The target was TusB, a sulfurtransferase complex subunit from Gammaproteobacteria.

Target sequence: MVLHHLYGQQQLADCLALVGANDTLLIMDAGLLEVAGDALSALPCAVMLLNDTEFYGTDHSGPPVIDTSGWLELVCQHPHSMSWT

Starting antibody Fv (H: heavy, L: light, each numbered sequentially): VH: QVQLQQSGAELVKPGASVKLSCKASGYGSLLYWLYWVKQRPGQGLEWIGEIFPLLDITNFNEKFKSKATLTVDKSSSTAYMQLSSLTSEDSAVYYCTRKGDSNYWGQGTLVTVSA VL: DIQMTQSPASLSVSVGETVTITCRASENIGILLAWYQQKQGKSPQLLVYAASNLADGVPSRFSGSGSGTQYSLKINSLQSEDFGSYYCQHYSWSPWTFGGGTKLEIK

Here is the predicted structure of the unmutated complex.
Amino acid sequence: MVLHHLYGQQQLADCLALVGANDTLLIMDAGLLEVAGDALSALPCAVMLLNDTEFYGTDHSGPPVIDTSGWLELVCQHPHSMSWT
Amino acid sequence: QVQLQQSGAELVKPGASVKLSCKASGYGSLLYWLYWVKQRPGQGLEWIGEIFPLLDITNFNEKFKSKATLTVDKSSSTAYMQLSSLTSEDSAVYYCTRKGDSNYWGQGTLVTVSA
Amino acid sequence: DIQMTQSPASLSVSVGETVTITCRASENIGILLAWYQQKQGKSPQLLVYAASNLADGVPSRFSGSGSGTQYSLKINSLQSEDFGSYYCQHYSWSPWTFGGGTKLEIK
């Protein structure tokens, strides 16, 4: 069980190929939803967006949004982490 | 492997509430979205809502927002769905299921609302 | 919410025939569509995910196709064990919805 941190789109194809159904993917930048949202929503695992601000744009179809507290809980519950840029 | 075990059949009166359980087993059971689905006799499937147990995040079908409450006991990996103000329309089999590496469905809980 | 319109509602066919069940989404869901089979008295079972990928253990006589708003489940050379109900479901961002179902009856 791996917690994947997706920061950018350069490694997106590699990330999508490696992520398994028992993993969790955390989107670190809301802009990635505009370029990769459909592919990310197709993943078999839980997908969430980290947003540190109280305001996350306008109403949207997208993943659940978590704050830093939720991120820490995810880190504590996953034995392994990966980062993708 | 992960198994979803649901509570037994319920016979309840109109206007009452009922609380159904779905116990997940297996490592990392808090890290999957758990979905609740309704199926009335001879009818199709309706998605009620979902919960992410680790973070207590819920989303609901608008039709069920005032009918269903989703909670979780993290220590026992047991999710609960409470159905309130029961009517005959609530008589159905209720399934829990999860998204993950396999297609796991609980065995279903029959709720019968009868005067 | 995304509406899923499934047809036909029921279908009566003979063993060995080919059947096609269709599903239409009210808005673009890409390939984010699943098909489930439910046999009498049992929980639903996944047949197809991502519009066209067969779930593990599903016979190759099943195939899914489509993208955008139009999807099909095809069963070639129908077997007697294929009777039951079939449901499409979108799984884009929540909320999720199911099609109304197709009851497949074997003559």

All structures and binding effects here were predicted by computation, and none was measured.

The first mutant was H:L54R in CDR-H2, where the leucine lay against the target's helical E73, L74 and Q77. With this substitution, the binder was predicted to bind much less strongly than its parent, the best design so far. No reliable complex emerged. Although arginine might have paired with E73, the site probably preferred a compact, nonpolar side chain.

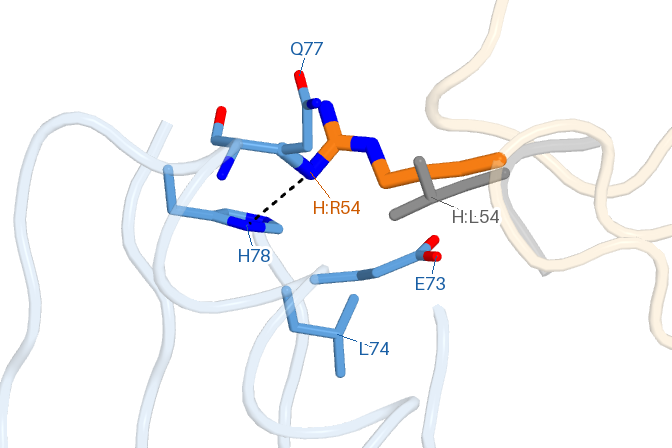
H:L54R beside target E73, L74, Q77 and H78, with the old side chain gray, the new one orange and target residues blue. Only one of the repeated predictions is pictured each time, with dashes for its possible hydrogen bonds; some don't hold up in repeat predictions, and the text doesn't count them.

Next came H:Y32P in CDR-H1, replacing a tyrosine that touched and hydrogen-bonded to target N22. This mutant was predicted to be a far looser binder than the parent, and it could not be placed on the target with confidence. Proline restricts the backbone and lacks an amide hydrogen, so it may have distorted the loop.

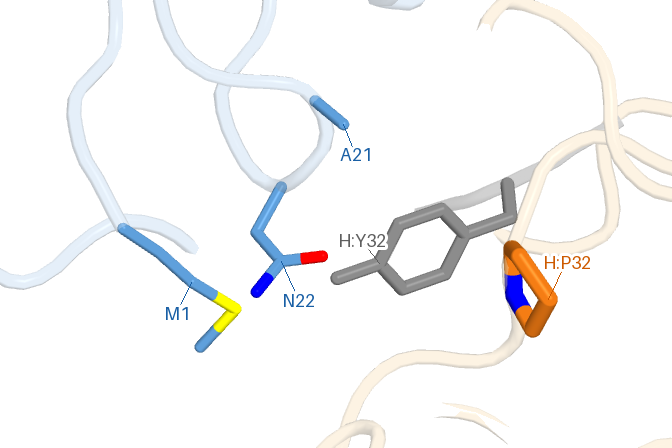
H:Y32P with target M1, A21 and N22.

In H:D101Q/L:L32F, the CDR-H3 aspartate had hydrogen-bonded to target N22, and the CDR-L1 leucine had rested on target S41 and A42. The predicted verdict was strongly destabilizing for binding. The binding mode became uncertain, and this mutant could not separate the lost charge from the added bulk.

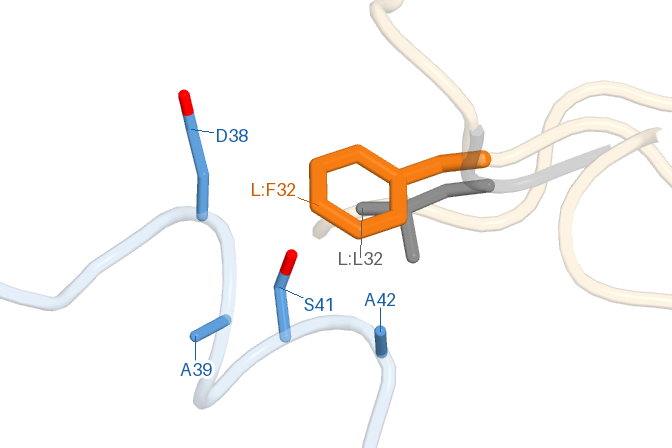
L:L32F with target D38, A39, S41 and A42.

H:Y32I/H:R98F replaced the tyrosine bonded to target N22 and a CDR-H3 arginine that only grazed it. Once both were changed, the binder was expected to grip about as tightly as the parent, which was retained. Neither new residue kept a steady target contact. H:K99 gained a hydrogen bond to the backbone of target S41, while H:L55 lost target M48. The tyrosine's bond thus looked dispensable, suggesting that proline's earlier problem lay in the backbone.

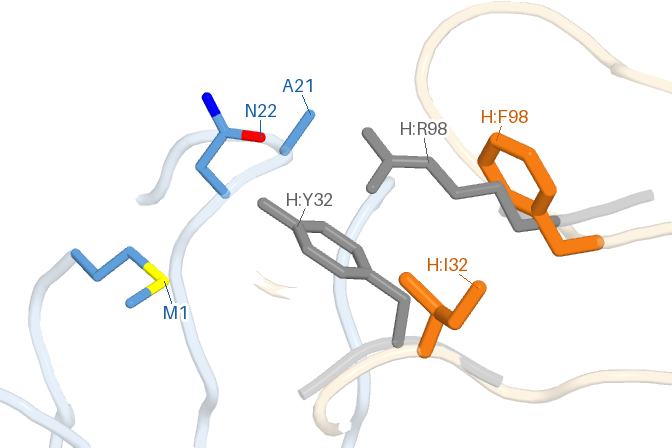
H:Y32I/H:R98F with target M1, A21 and N22.

H:I57T changed a CDR-H2 isoleucine that just brushed target P64 and I66. Compared with the parent, it produced much looser predicted binding, with no dependable structure for the complex. Such slight contacts hardly explained this, though the isoleucine may have supported its own loop better than the smaller, polar threonine could.

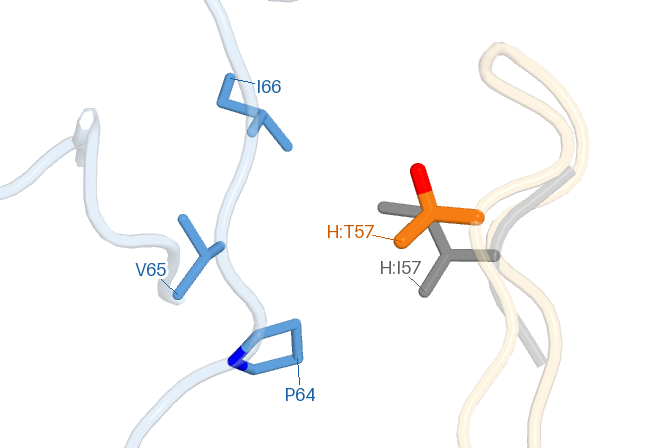
H:I57T with target P64, V65 and I66.

H:L55F, in the same loop, replaced a leucine lying against target M48, G70 and E73. With it, the binder was predicted to bind much more strongly, and it became the parent. The phenylalanine kept those neighbors and added target I66 and L74, while H:F52 and H:L54 gave up L74. Elsewhere, H:R98 formed a hydrogen bond to target N22, and L:I31 met target A42. The ring probably filled this largely hydrophobic patch better, with G70 leaving room because it has no side chain.

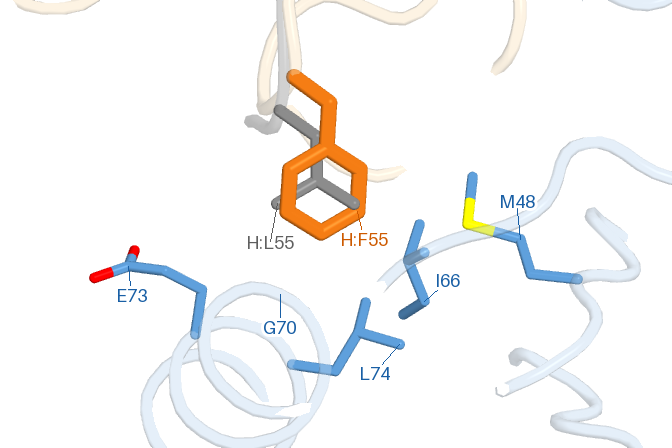
H:L55F with target M48, I66, G70, E73 and L74.

H:K99M followed, at a CDR-H3 lysine that leaned on target P44. The prediction was a looser binder than the parent. Methionine still touched P44, so the contacts did not account for the decline. One possibility was the loss of lysine's amino group, which can donate hydrogen bonds to exposed backbone carbonyls.

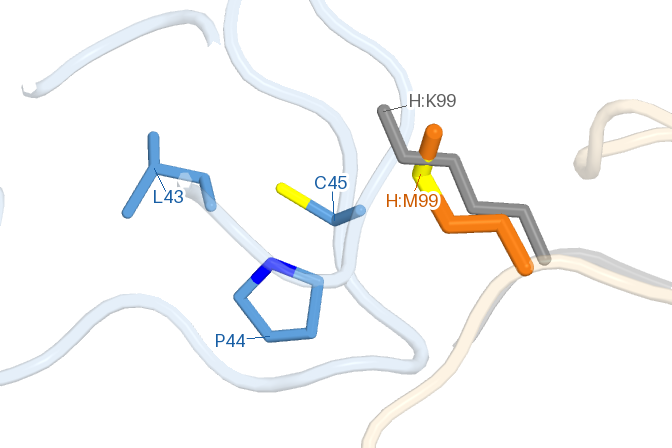
H:K99M with target L43, P44 and C45.

L:L32F was then tried alone, again replacing the leucine on target S41 and A42. It was predicted to be strongly destabilizing for binding. The ring kept those contacts and reached target D38, but H:R98 lost its bond to target N22, and L:I31 lost target A42. The extra bulk may have nudged the Fv out of position. It might also have been enough to sink the earlier double mutant, leaving the effect of H:D101Q unknown.

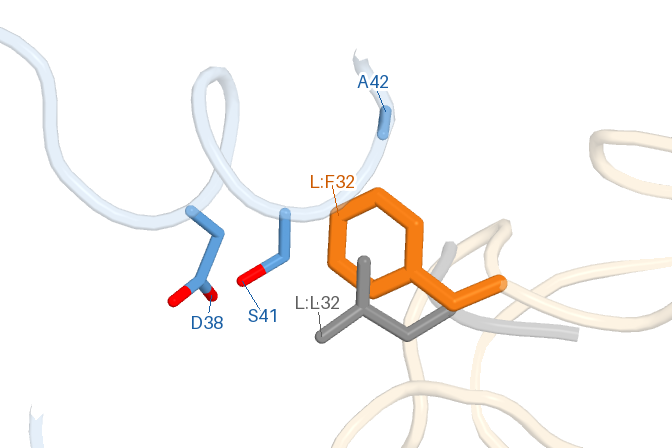
L:L32F with target D38, S41 and A42.

H:F52Y/L:S92D paired a CDR-H2 phenylalanine that covered target A46 and M48 with a CDR-L3 serine that had no lasting target contact. Once these substitutions were made, the binder was expected to grip more tightly than the parent, and both were carried forward. The tyrosine kept the same neighbors, the aspartate hydrogen-bonded to target S41, and L:S94 reached target H60. A carboxylate is a good partner for a serine hydroxyl, but neither substitution was tested alone, so the credit could not be assigned.

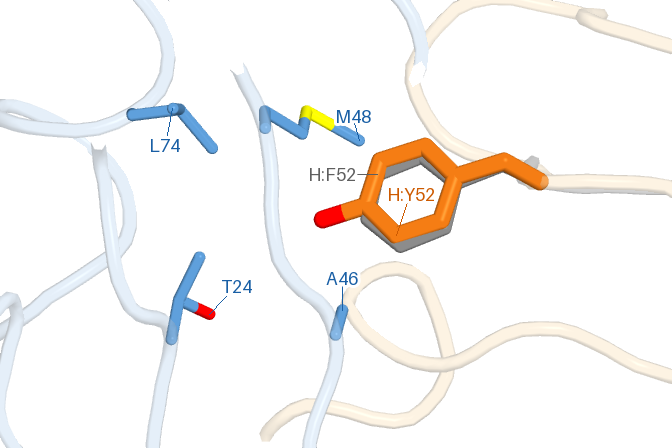
H:F52Y with target T24, A46, M48 and L74.

H:L31F altered a CDR-H1 leucine nestled against target M1, Q77 and H78. Relative to the parent, it gave far looser predicted binding. Phenylalanine touched the same residues, while L:S94 lost target H60. These small changes did not explain so large a drop, though the rigid ring may have fitted less well than leucine.

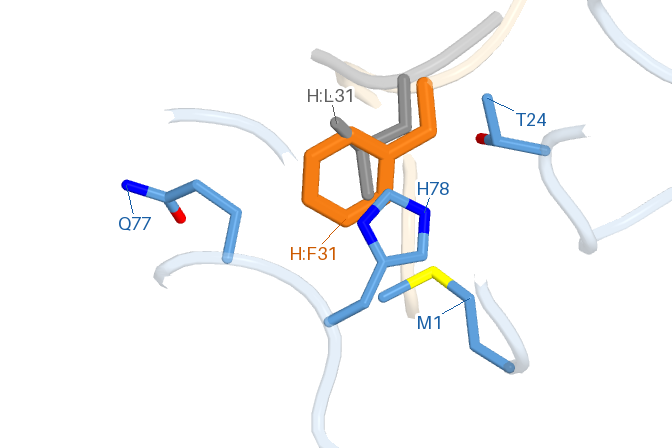
H:L31F with target M1, T24, Q77 and H78.

L:L32F returned on the current parent, where the leucine still sat on target S41 and A42. With this substitution, the binder was predicted to bind much less strongly. The ring again reached target D38. This time L:Y91 lost target A42, L:S94 lost target H60, and the backbone of L:W93 lost a hydrogen bond to target S41. Disturbed contacts in both backgrounds suggested that the ring crowded this spot.

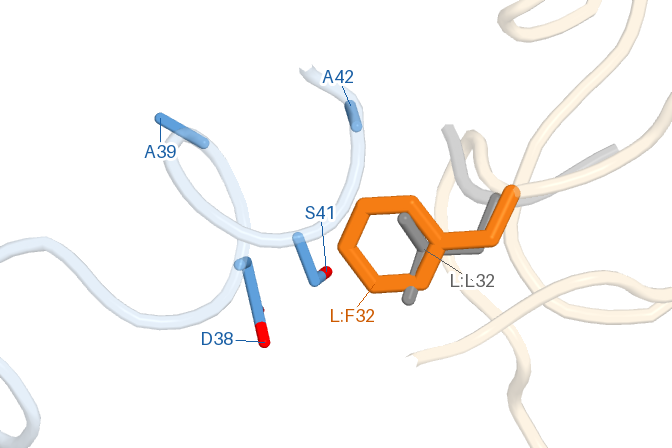
L:L32F with target D38, A39, S41 and A42.

H:L31P/H:Y52S removed the leucine against target M1, Q77 and H78, along with the aromatic ring over target A46 and M48. This mutant was predicted to be far looser than the parent, and no convincing complex was found. Proline could have bent CDR-H1, and serine could have left a nonpolar surface uncovered. Either or both may have been responsible.

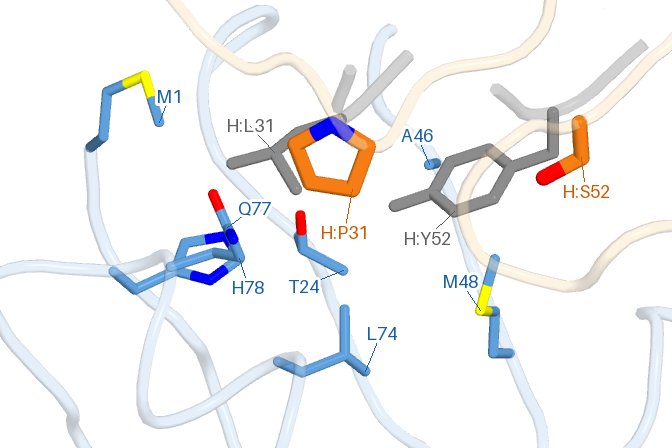
H:L31P/H:Y52S laid onto the parent's pose, with target M1, T24, A46, M48, L74, Q77 and H78.

H:L54N revisited the leucine that now touched target E73 and Q77. The computed verdict was strongly destabilizing for binding, and the model settled on no trustworthy arrangement. Asparagine is close to leucine in size, so taken with the arginine result, this pointed to a need for hydrophobicity. The leucine probably lay along the carbon portions of those polar side chains.

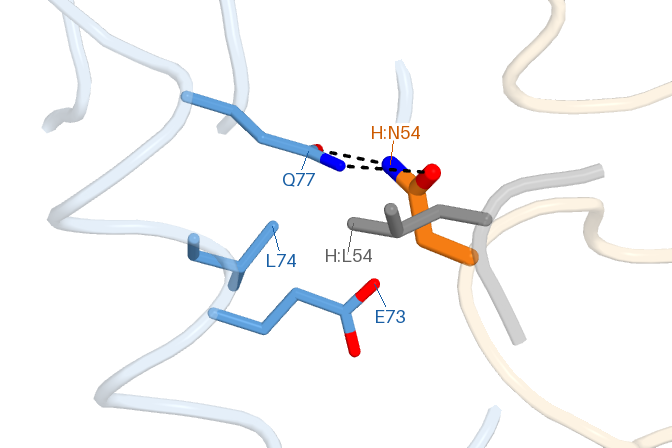
H:L54N with target E73, L74 and Q77.

H:N59S shortened a CDR-H2 asparagine that contacted target H60. Once shortened, it was expected to give about the same grip as the parent, and it was not kept. The serine only skimmed target T58, and L:S94 also lost H60. Contacts with that histidine apparently contributed little.

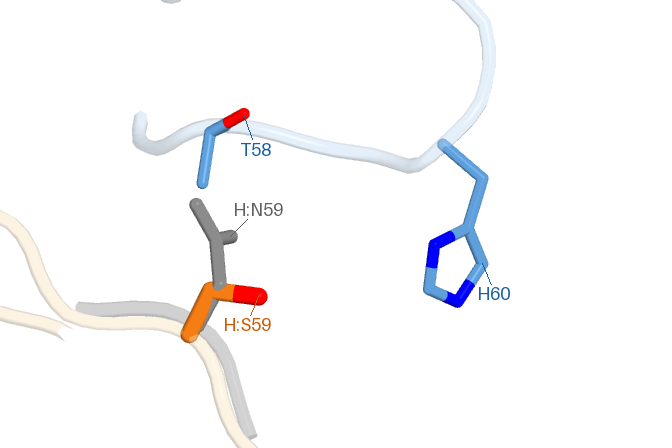
H:N59S with target T58 and H60.

L:A51L enlarged a CDR-L2 alanine that made no consistent contact with the target. Compared with the parent, it produced tighter predicted binding and was adopted. The leucine had no steady target contact either, but nearby L:Y49 now met target P44, while the L:W93 backbone lost its bond to target S41. The benefit was presumably indirect, perhaps through a shift in the light-chain loops.

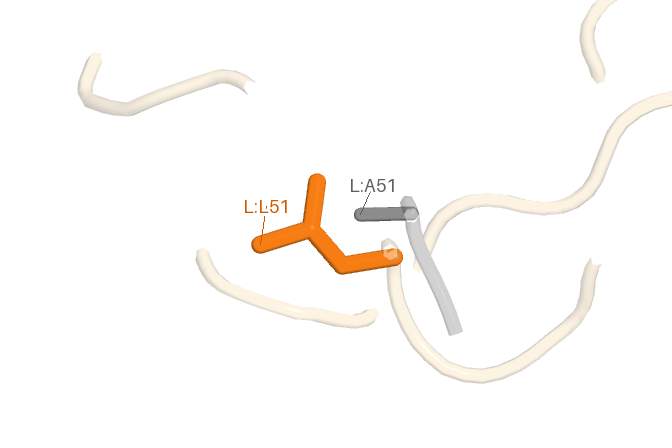
L:A51L, with no target residue close enough to be drawn.

That mutant was the best overall. It carried H:F52Y/H:L55F/L:A51L/L:S92D, had a confidently modelled interface, and was predicted to bind far better than the starting Fv.

Final sequence: VH: QVQLQQSGAELVKPGASVKLSCKASGYGSLLYWLYWVKQRPGQGLEWIGEIYPLFDITNFNEKFKSKATLTVDKSSSTAYMQLSSLTSEDSAVYYCTRKGDSNYWGQGTLVTVSA VL: DIQMTQSPASLSVSVGETVTITCRASENIGILLAWYQQKQGKSPQLLVYALSNLADGVPSRFSGSGSGTQYSLKINSLQSEDFGSYYCQHYDWSPWTFGGGTKLEIK

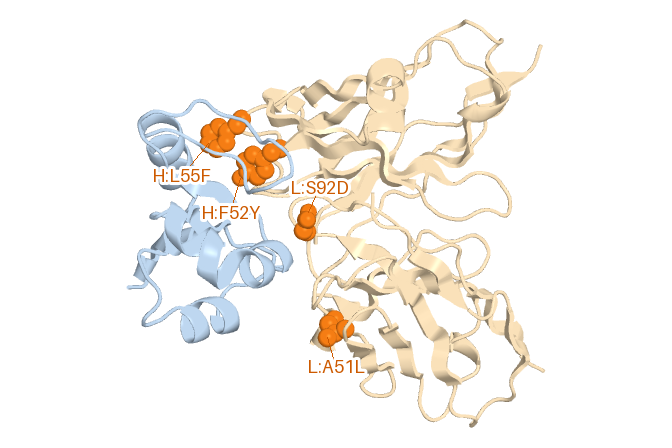
The final complex, with the target pale blue, the binder pale orange and side chains that differ from the start as orange spheres.

Overall, the predictions favored a hydrophobic CDR-H2. The clearest gain came from phenylalanine at H:55, which ended up against target M48, Y56, I66, G70, E73 and L74. It was accompanied by leucine at H:54, isoleucine at H:57 and an aromatic ring at H:52. Leucine was preferred over phenylalanine at H:31, beside target M1, Q77 and H78, and at L:32, beside target A42. H:W33 on target A46 and P64, and L:W93 between the target's L40 and P63 regions, also carried the interface, though neither was varied.

Among polar residues, lysine was favored at H:99, where it finally hydrogen-bonded to the backbone of target L43 and C45. The case for L:D92 was less certain, since it arrived with H:Y52 and its bond to target S41 was absent from the final model. Leucine was favored at L:51 despite making no direct contact, while H:59 tolerated serine. The predictions argued against polar or charged replacements at H:54, threonine at H:57, methionine at H:99, proline at H:32, and phenylalanine at H:31 or L:32.